# Antibody loops against a helical patch of an archaeal KEOPS subunit

The target, a subunit of the archaeal KEOPS complex: MFQCVIKIKNENAREILKSLEIENRGYVDSRLEGEYLIFEIKSNNFKSFYRTVDDLMNALSLAVNIMKE

The starting antibody Fv: VH: QVQLVESGGGVVQPGGSLRLSCAASGFTFSSYGMHWVRQVPGKGLEWVAIISHKSRVIYYADSVQGRFTISRDNSKKTLFLRMNSLRAEDTAVYYCAKDDGGEFVFDYWGQGTLVTVSS VL: DIQMTQSPSTLSASVGDRVTITCRASQGIDSDLAWYQQKPGKAPKLLIYKNSNLHSGVPSRFSGSGSGTEFTLTITSLQPEDFATYYCQQSYSRITFGQGTKVEIK

Co-folded model of the target and the binder:
């Protein structure tokens, strides 16, 4: 079992979560706690885990940058 | 056309440190994951580490976790491996290898650089 | 991690022979298997990925088959340039290689 937790503090947490369309991303669970956006990624397959984490991190980076504007 | 050239190998005492470099050319370096793979002369292959194209995901083999650090500089098209607390079992030829689109197969390899750890 | 065991360790063959190399995983790896060829003093060269897909530029005399825990690389008509060492590699749980199979001239 491969697993990772990502915790992001951002004032636009709700808008960021909405833009990521998490329901369409396998292996990812998410929740909001105030300004914190929390993701948990789990997979038994290393390749699937690696791709999911990398895709999510790249999408987060983009979403954060767009919301600054 | 694709070329990977390792450097920085040499002889070092146990407990010592080395930093390996891999110069890449002939492909868009910043678009691909990169790996280090090592081979004891005349023996089999052992995967060492992966770094994703933007350095957001990094993984190590258990045998080197906590002692080795993989990194990359995309502007200089260079991959690095910093090796600390070296042991005799780290003696090997170290290859820089290109990942084929996240398939975890190595479509291009460098020529290798030899690291020898001996007292 | 998943242990990859190749057999035989060494194989003697003549030009024109059909050669079969096997690779066994200590647990199921689906089809996350690759085969590499290595000649002395050179880095490995990718032959087959995802068990049965030929990498670009690899001759059609090379083929891969199997699934789960047992896999084979077949060379249907051995050529002089095929004398080399062959490695299997799994990518299901991290990355591990078989110990290699040396194909020698008989």
């Amino acid at each position: 079992m491969f697993q990772c937790v990502i915790k992001i503090k951002n004032e636009n947490a709700r808008e960021i979560l909405k833009s990521l369309e998490i329901e369409n991303r396998g292996y990812v669970d998410s929740r909001l706690e105030g300004e914190y956006l929390i993701f948990e990624i789990k997979s038994n397959n290393f390749k699937s885990f690696y791709r999911t984490v990398d895709d999510l991190m790249n999408a987060l980076s983009l979403a954060v940058n767009i919301m600054k504007e | 056309q694709v070329q990977l050239v390792e450097s920085g190998g040499g002889v070092v005492q146990p407990g010592g440190s080395l930093r390996l470099s891999c110069a890449a050319s002939g492909f868009t370096f910043s678009s691909y994951g990169m790996h280090w793979v090592r081979q004891v002369p005349g023996k089999g292959l052992e995967w060492v580490a992966i770094i994703s194209h933007k350095s957001r995901v990094i993984y190590y083999a258990d045998s080197v976790q906590g002692r080795f650090t993989i990194s990359r500089d995309n502007s200089k098209k260079t991959l690095f491996l910093r090796m600390n607390s070296l042991r005799a079992e780290d003696t090997a030829v170290y290859y820089c290898a290109k990942d084929d689109g996240g398939e975890f197969v190595f479509d291009y390899w460098g020529q290798g650089t030899l690291v020898t750890v001996s007292s | 991690d998943i242990q990859m065991t190749q057999s035989p360790s060494t194989l003697s063959a003549s030009v024109g022979d059909r050669v079969t190399i096997t690779c066994r995983a200590s647990q199921g790896i689906d089809s996350d298997l690759a085969w590499y060829q290595q000649k002395p003093g050179k880095a490995p060269k990718l032959l087959i990925y995802k068990n049965s897909n030929l990498h670009s530029g690899v001759p059609s005399r090379f083929s891969g088959s199997g699934s789960g825990t047992e896999f084979t690389l077949t060379i249907t008509s051995l050529q002089p340039e095929d004398f080399a060492t062959y490695y299997c590699q799994q990518s299901y749980s991290r990355i591990t290689f078989g110990q290699g199979t040396k194909v020698e001239i008989k």

The site was mostly helical, running from target F46 to S61, with loop residues N44 and N45 and strand residue F2 alongside. The binder's heavy chain (HC) lay over target Y50 and its neighbours, while its light chain (LC) met F2 and N45 to K47. Numbering is sequential along each chain. All structures and binding effects here were computed rather than measured, and could be mistaken.

## The light chain edge

Trial 1 changed S to G at LC position 93 in CDR-L3, where serine had only grazed target F2 and F46. The predicted binding verdict: greatly improved. Glycine made little contact itself, but neighbouring LC Y92 now rested against target N44. Glycine's backbone freedom may have let the loop settle better. This became the working design.

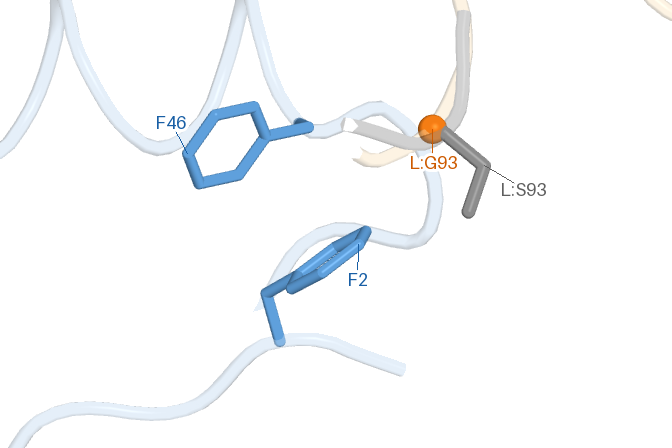
S to G at LC 93 near target F2 and F46, with the old side chain gray, the new one orange and target residues blue. In every panel, a dashed line is a polar contact in that particular model; the text counts only contacts that most of the models share.

Trial 2 paired D to E at LC position 32 with R to S at LC position 94. The aspartate had hydrogen-bonded to target N45 and formed a salt bridge with K47, while the arginine lay against F2 and F46. With these mutations, the binder was predicted to bind less tightly. The longer glutamate kept the salt bridge but missed N45, and serine hardly reached the phenylalanines. Either loss could have mattered.

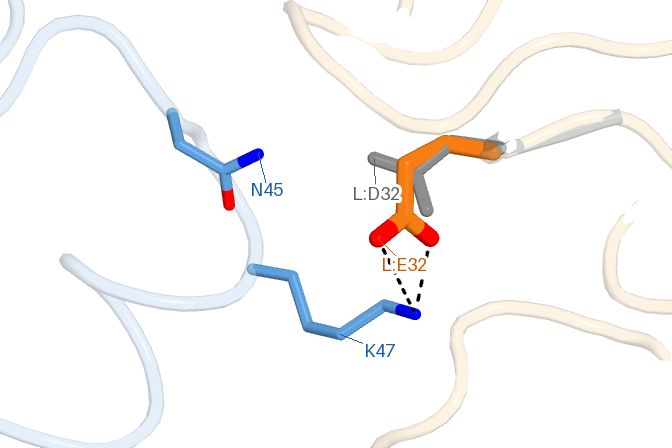
D to E at LC 32, beside target N45 and K47.

Trial 3 combined G to F at HC position 101 with Y to P at LC position 92. The glycine had brushed target R51; the tyrosine had lain against N44 and N45 and made a backbone hydrogen bond with F46. The variant's modelled grip was looser than before. Phenylalanine added little, and proline kept the backbone bond but gave up the side-chain packing. LC S91 gained a hydrogen bond to target K47, while LC D32 lost its bond to N45.

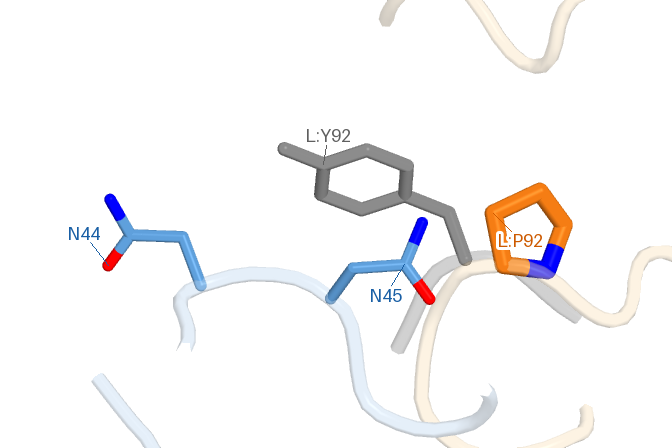
Y to P at LC 92, beside target N44 and N45.

## Around the target's aromatic residues

Trial 4 made two CDR-H2 mutations, V to I at HC position 57 and Y to W at HC position 59. The valine had touched target Y50, V53 and D54, and the tyrosine F46 and F49. This variant showed poorer predicted binding. Both larger residues kept those partners, but HC S52 lost a hydrogen bond to target D54 and HC R56 lost its packing against N58. The extra bulk may have displaced the loop.

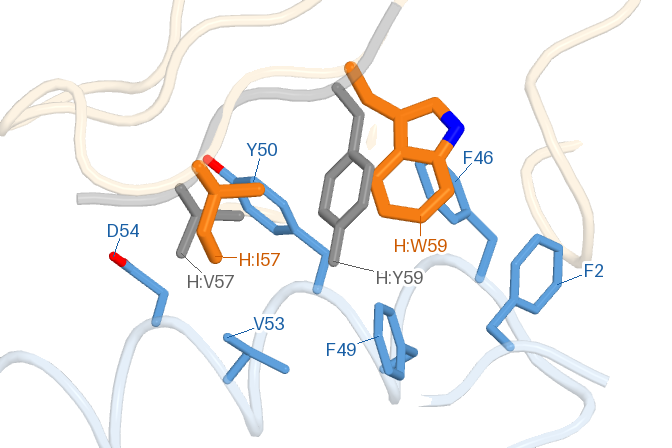
V to I at HC 57 and Y to W at HC 59, with target F2, F46, F49, Y50, V53 and D54.

Trial 5 changed R to Y at LC position 94, which faced target F2 and F46. Per the model, this probably boosted affinity. Tyrosine touched the same residues, and an aromatic ring plausibly suited two phenylalanines better than a flexible, charged chain did. The mutation joined the working design.

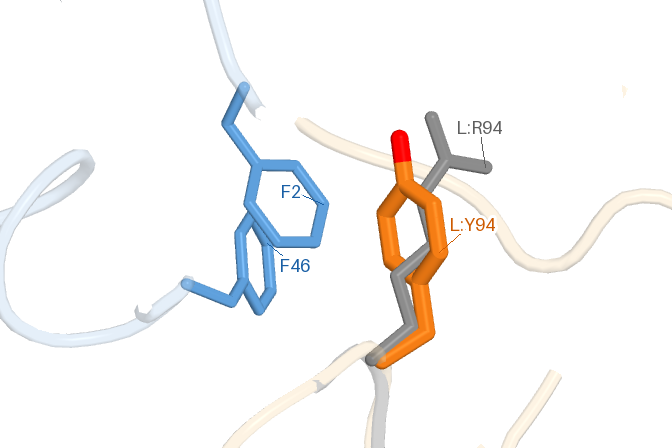
R to Y at LC 94, beside target F2 and F46.

Trial 6 changed V to Y at HC position 57, nestled against target Y50, V53 and D54. The computed verdict on binding: much worse. The complex could no longer be modelled with confidence, perhaps because the ring was too large for a spot so close to the helix.

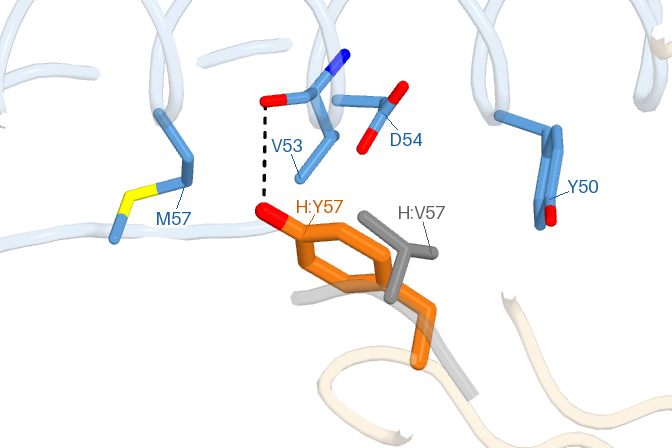
V to Y at HC 57, with target Y50, V53, D54 and M57.

Trial 7 changed the same valine, V to N at HC position 57, along with F to L at HC position 104 in CDR-H3. The phenylalanine had sat against target F46, K47 and Y50. With both mutations, the binder appeared in the model to bind more tightly. Asparagine touched Y50 and V53 and hydrogen-bonded to the Y50 backbone, while leucine kept the phenylalanine's partners.

Elsewhere, HC Y59 reached target Y50, LC D30 bonded to N45, and LC S91 formed a backbone bond with K47. HC H53 lost a bond to target D54, and HC R56 left N58. This trial could not divide the credit, and both mutations entered the working design.

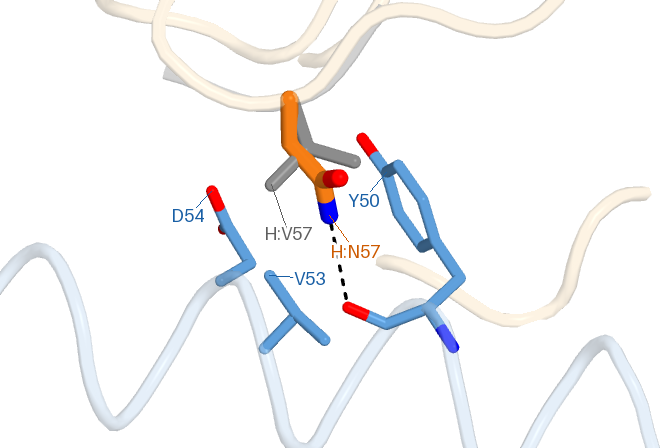
V to N at HC 57, beside target Y50, V53 and D54.

## CDR-H2 and the surroundings of target Y50

Trial 8 paired R to P at HC position 56 with Y to K at HC position 59. The arginine had touched target M57 and hydrogen-bonded to S61; the tyrosine had covered F46, F49 and Y50. The predicted grip was far looser, and no reliable pose emerged. Proline may have distorted the loop, or lysine may have been a poor partner for the aromatic cluster.

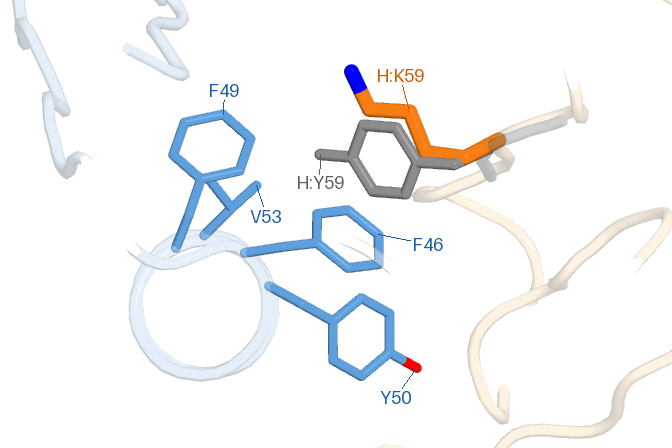
Y to K at HC 59, laid onto the earlier design's pose, with target F46, F49, Y50 and V53.

Trial 9 changed I to A at HC position 50, where isoleucine had supported target Y50. The variant showed much poorer computed binding. Alanine made no lasting contact with the target, and HC S52 also lost touch with Y50. Trimming the side chain probably left a gap beside the ring.

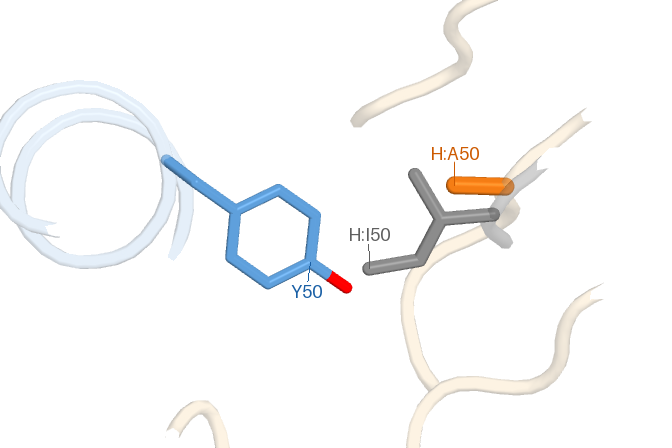
I to A at HC 50, beside target Y50.

Trial 10 combined G to W at HC position 33 with S to N at LC position 91. The glycine had just reached target Y50, and the serine had shared a backbone bond with K47. Per the model, the pair probably lowered affinity sharply. The binder's placement became uncertain. Crowding was plausible at either position, especially from tryptophan.

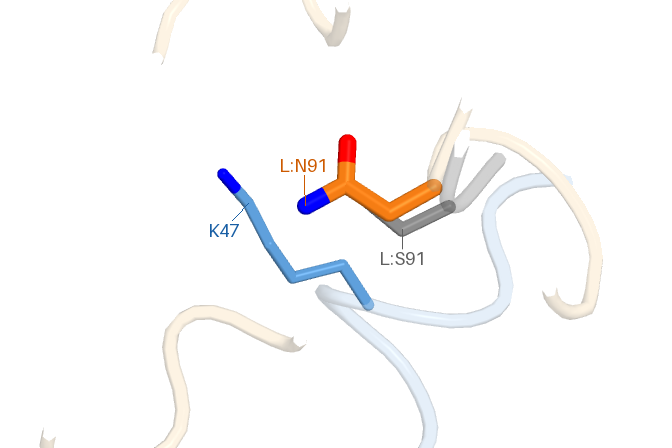
S to N at LC 91, laid onto the earlier design's pose, near target K47.

## Target K47 and the flanks of the site

Trial 11 reversed an earlier mutation with L to F at HC position 104, against target F46, K47 and Y50. The predicted binding verdict: worsened. Phenylalanine touched the same residues, but the bonds from LC D30 to target N45 and from LC S91 to K47 disappeared. Leucine therefore helped in its own right alongside HC N57, perhaps by letting the light chain sit closer.

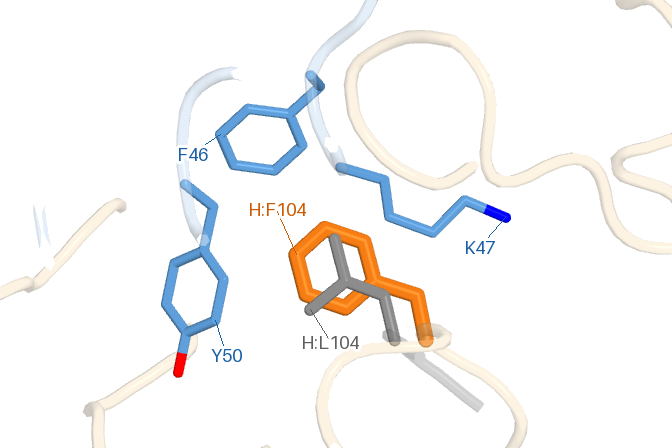
L to F at HC 104, with target F46, K47 and Y50.

Trial 12 paired D to N at LC position 32 with Y to L at LC position 94. The aspartate had engaged target N45 and K47, and the tyrosine F2 and F46. With these mutations, the binder was expected to bind far less tightly. Neutral asparagine offered only a hydrogen bond to K47 in place of the salt bridge, while leucine still touched both phenylalanines. LC D30, S91 and Y92 also lost contacts with target N45, K47 and N44, respectively. The missing charge, the missing ring or both could have been responsible.

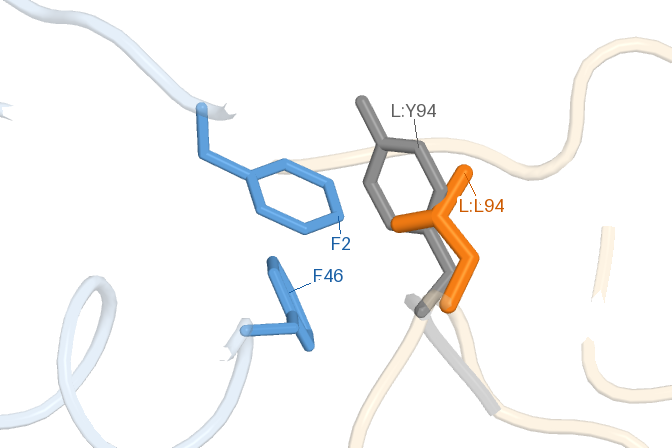
Y to L at LC 94, beside target F2 and F46.

Trial 13 changed R to L at HC position 56, which had lain against target M57 and bonded to S61. The modelled grip was about as tight as before. Leucine kept the M57 contact without the hydrogen bond, suggesting that the bond added little or that nonpolar packing made up for it. The working design kept arginine.

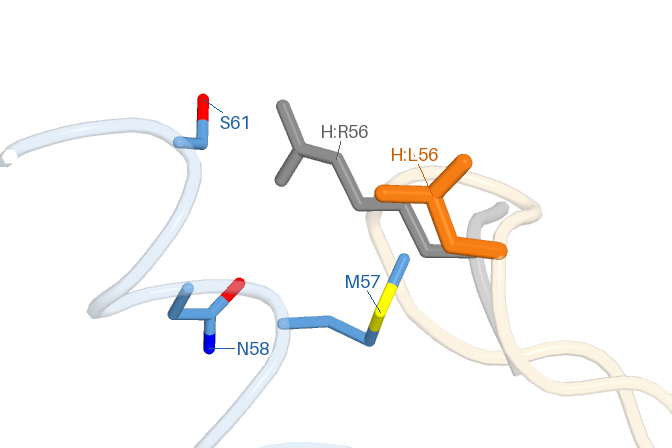
R to L at HC 56, with target M57, N58 and S61.

Trial 14 changed S to H at LC position 91, the backbone partner of target K47. The variant showed poorer predicted binding. Histidine only skimmed K47, and LC D30 lost its bond to target N45. Even a backbone bond can depend on the side chain, and this ring may have prevented a close approach.

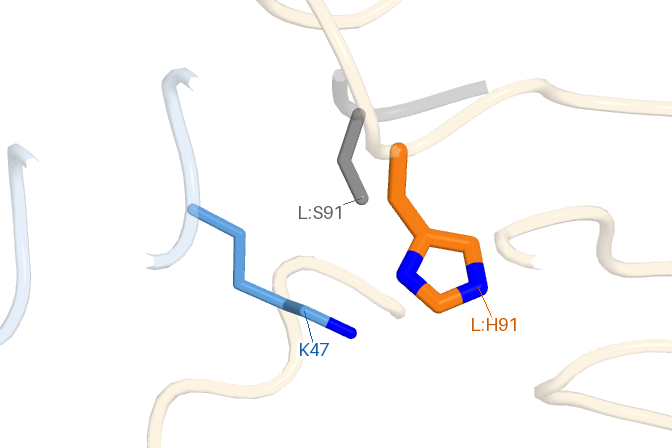
S to H at LC 91, near target K47.

Trial 15 changed L to T at HC position 104, amid target F46, K47 and Y50. Per the model, affinity probably fell steeply. No dependable pose was found. Threonine was likely too short and polar to fill this space.

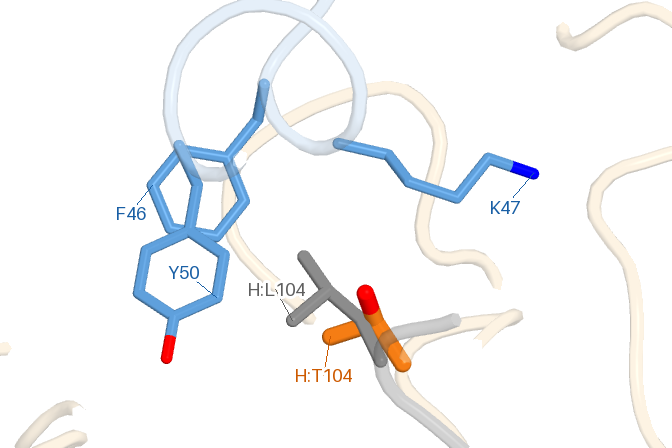
L to T at HC 104, with target F46, K47 and Y50.

Trial 16 combined Y to Q at HC position 59 with S to G at LC position 91. The tyrosine had covered target F46, F49 and Y50, and the serine had bonded to the K47 backbone. The computed binding verdict: much worse. The model could not settle on a placement. Losing the ring or loosening the light chain loop could each explain this.

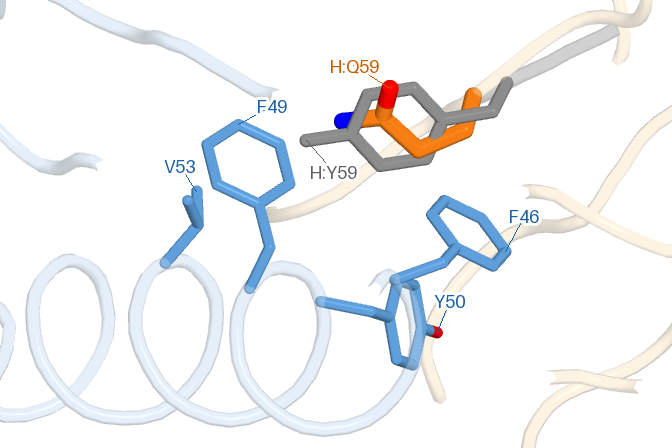
Y to Q at HC 59, laid onto the earlier design's pose, with target F46, F49, Y50 and V53.

## What the target wants

The best design was the one from trial 7, carrying LC G93, LC Y94, HC N57 and HC L104. It was predicted to bind far better than the start, with moderate confidence in its interface.

Its sequence: VH: QVQLVESGGGVVQPGGSLRLSCAASGFTFSSYGMHWVRQVPGKGLEWVAIISHKSRNIYYADSVQGRFTISRDNSKKTLFLRMNSLRAEDTAVYYCAKDDGGELVFDYWGQGTLVTVSS VL: DIQMTQSPSTLSASVGDRVTITCRASQGIDSDLAWYQQKPGKAPKLLIYKNSNLHSGVPSRFSGSGSGTEFTLTITSLQPEDFATYYCQQSYGYITFGQGTKVEIK

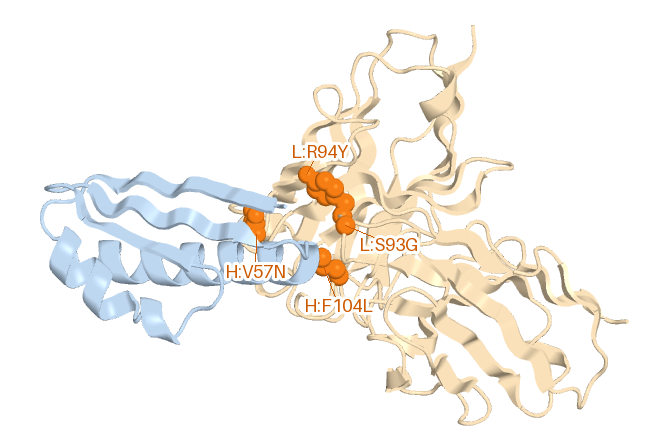
The final complex, with the target pale blue, the binder pale orange and side chains that differ from the start as orange spheres.

The predictions favored well-fitted nonpolar cover for the target's aromatic residues: isoleucine at HC 50 against Y50, leucine at HC 104 between F46 and Y50, and tyrosine at LC 94 against F2 and F46. They also favored glycine at LC 93 and a compact residue at HC 57. Keeping HC Y59, LC Y92 and LC D32 looked prudent, though each was replaced only in paired mutations. LC D32 and HC E103, the latter never varied, supplied negative charge for target K47 and R51, while HC 56 accepted arginine or leucine.

The predictions argued against large rings at HC 57 or LC 91, shrinking HC 50, and making HC 104 either bulkier or small and polar.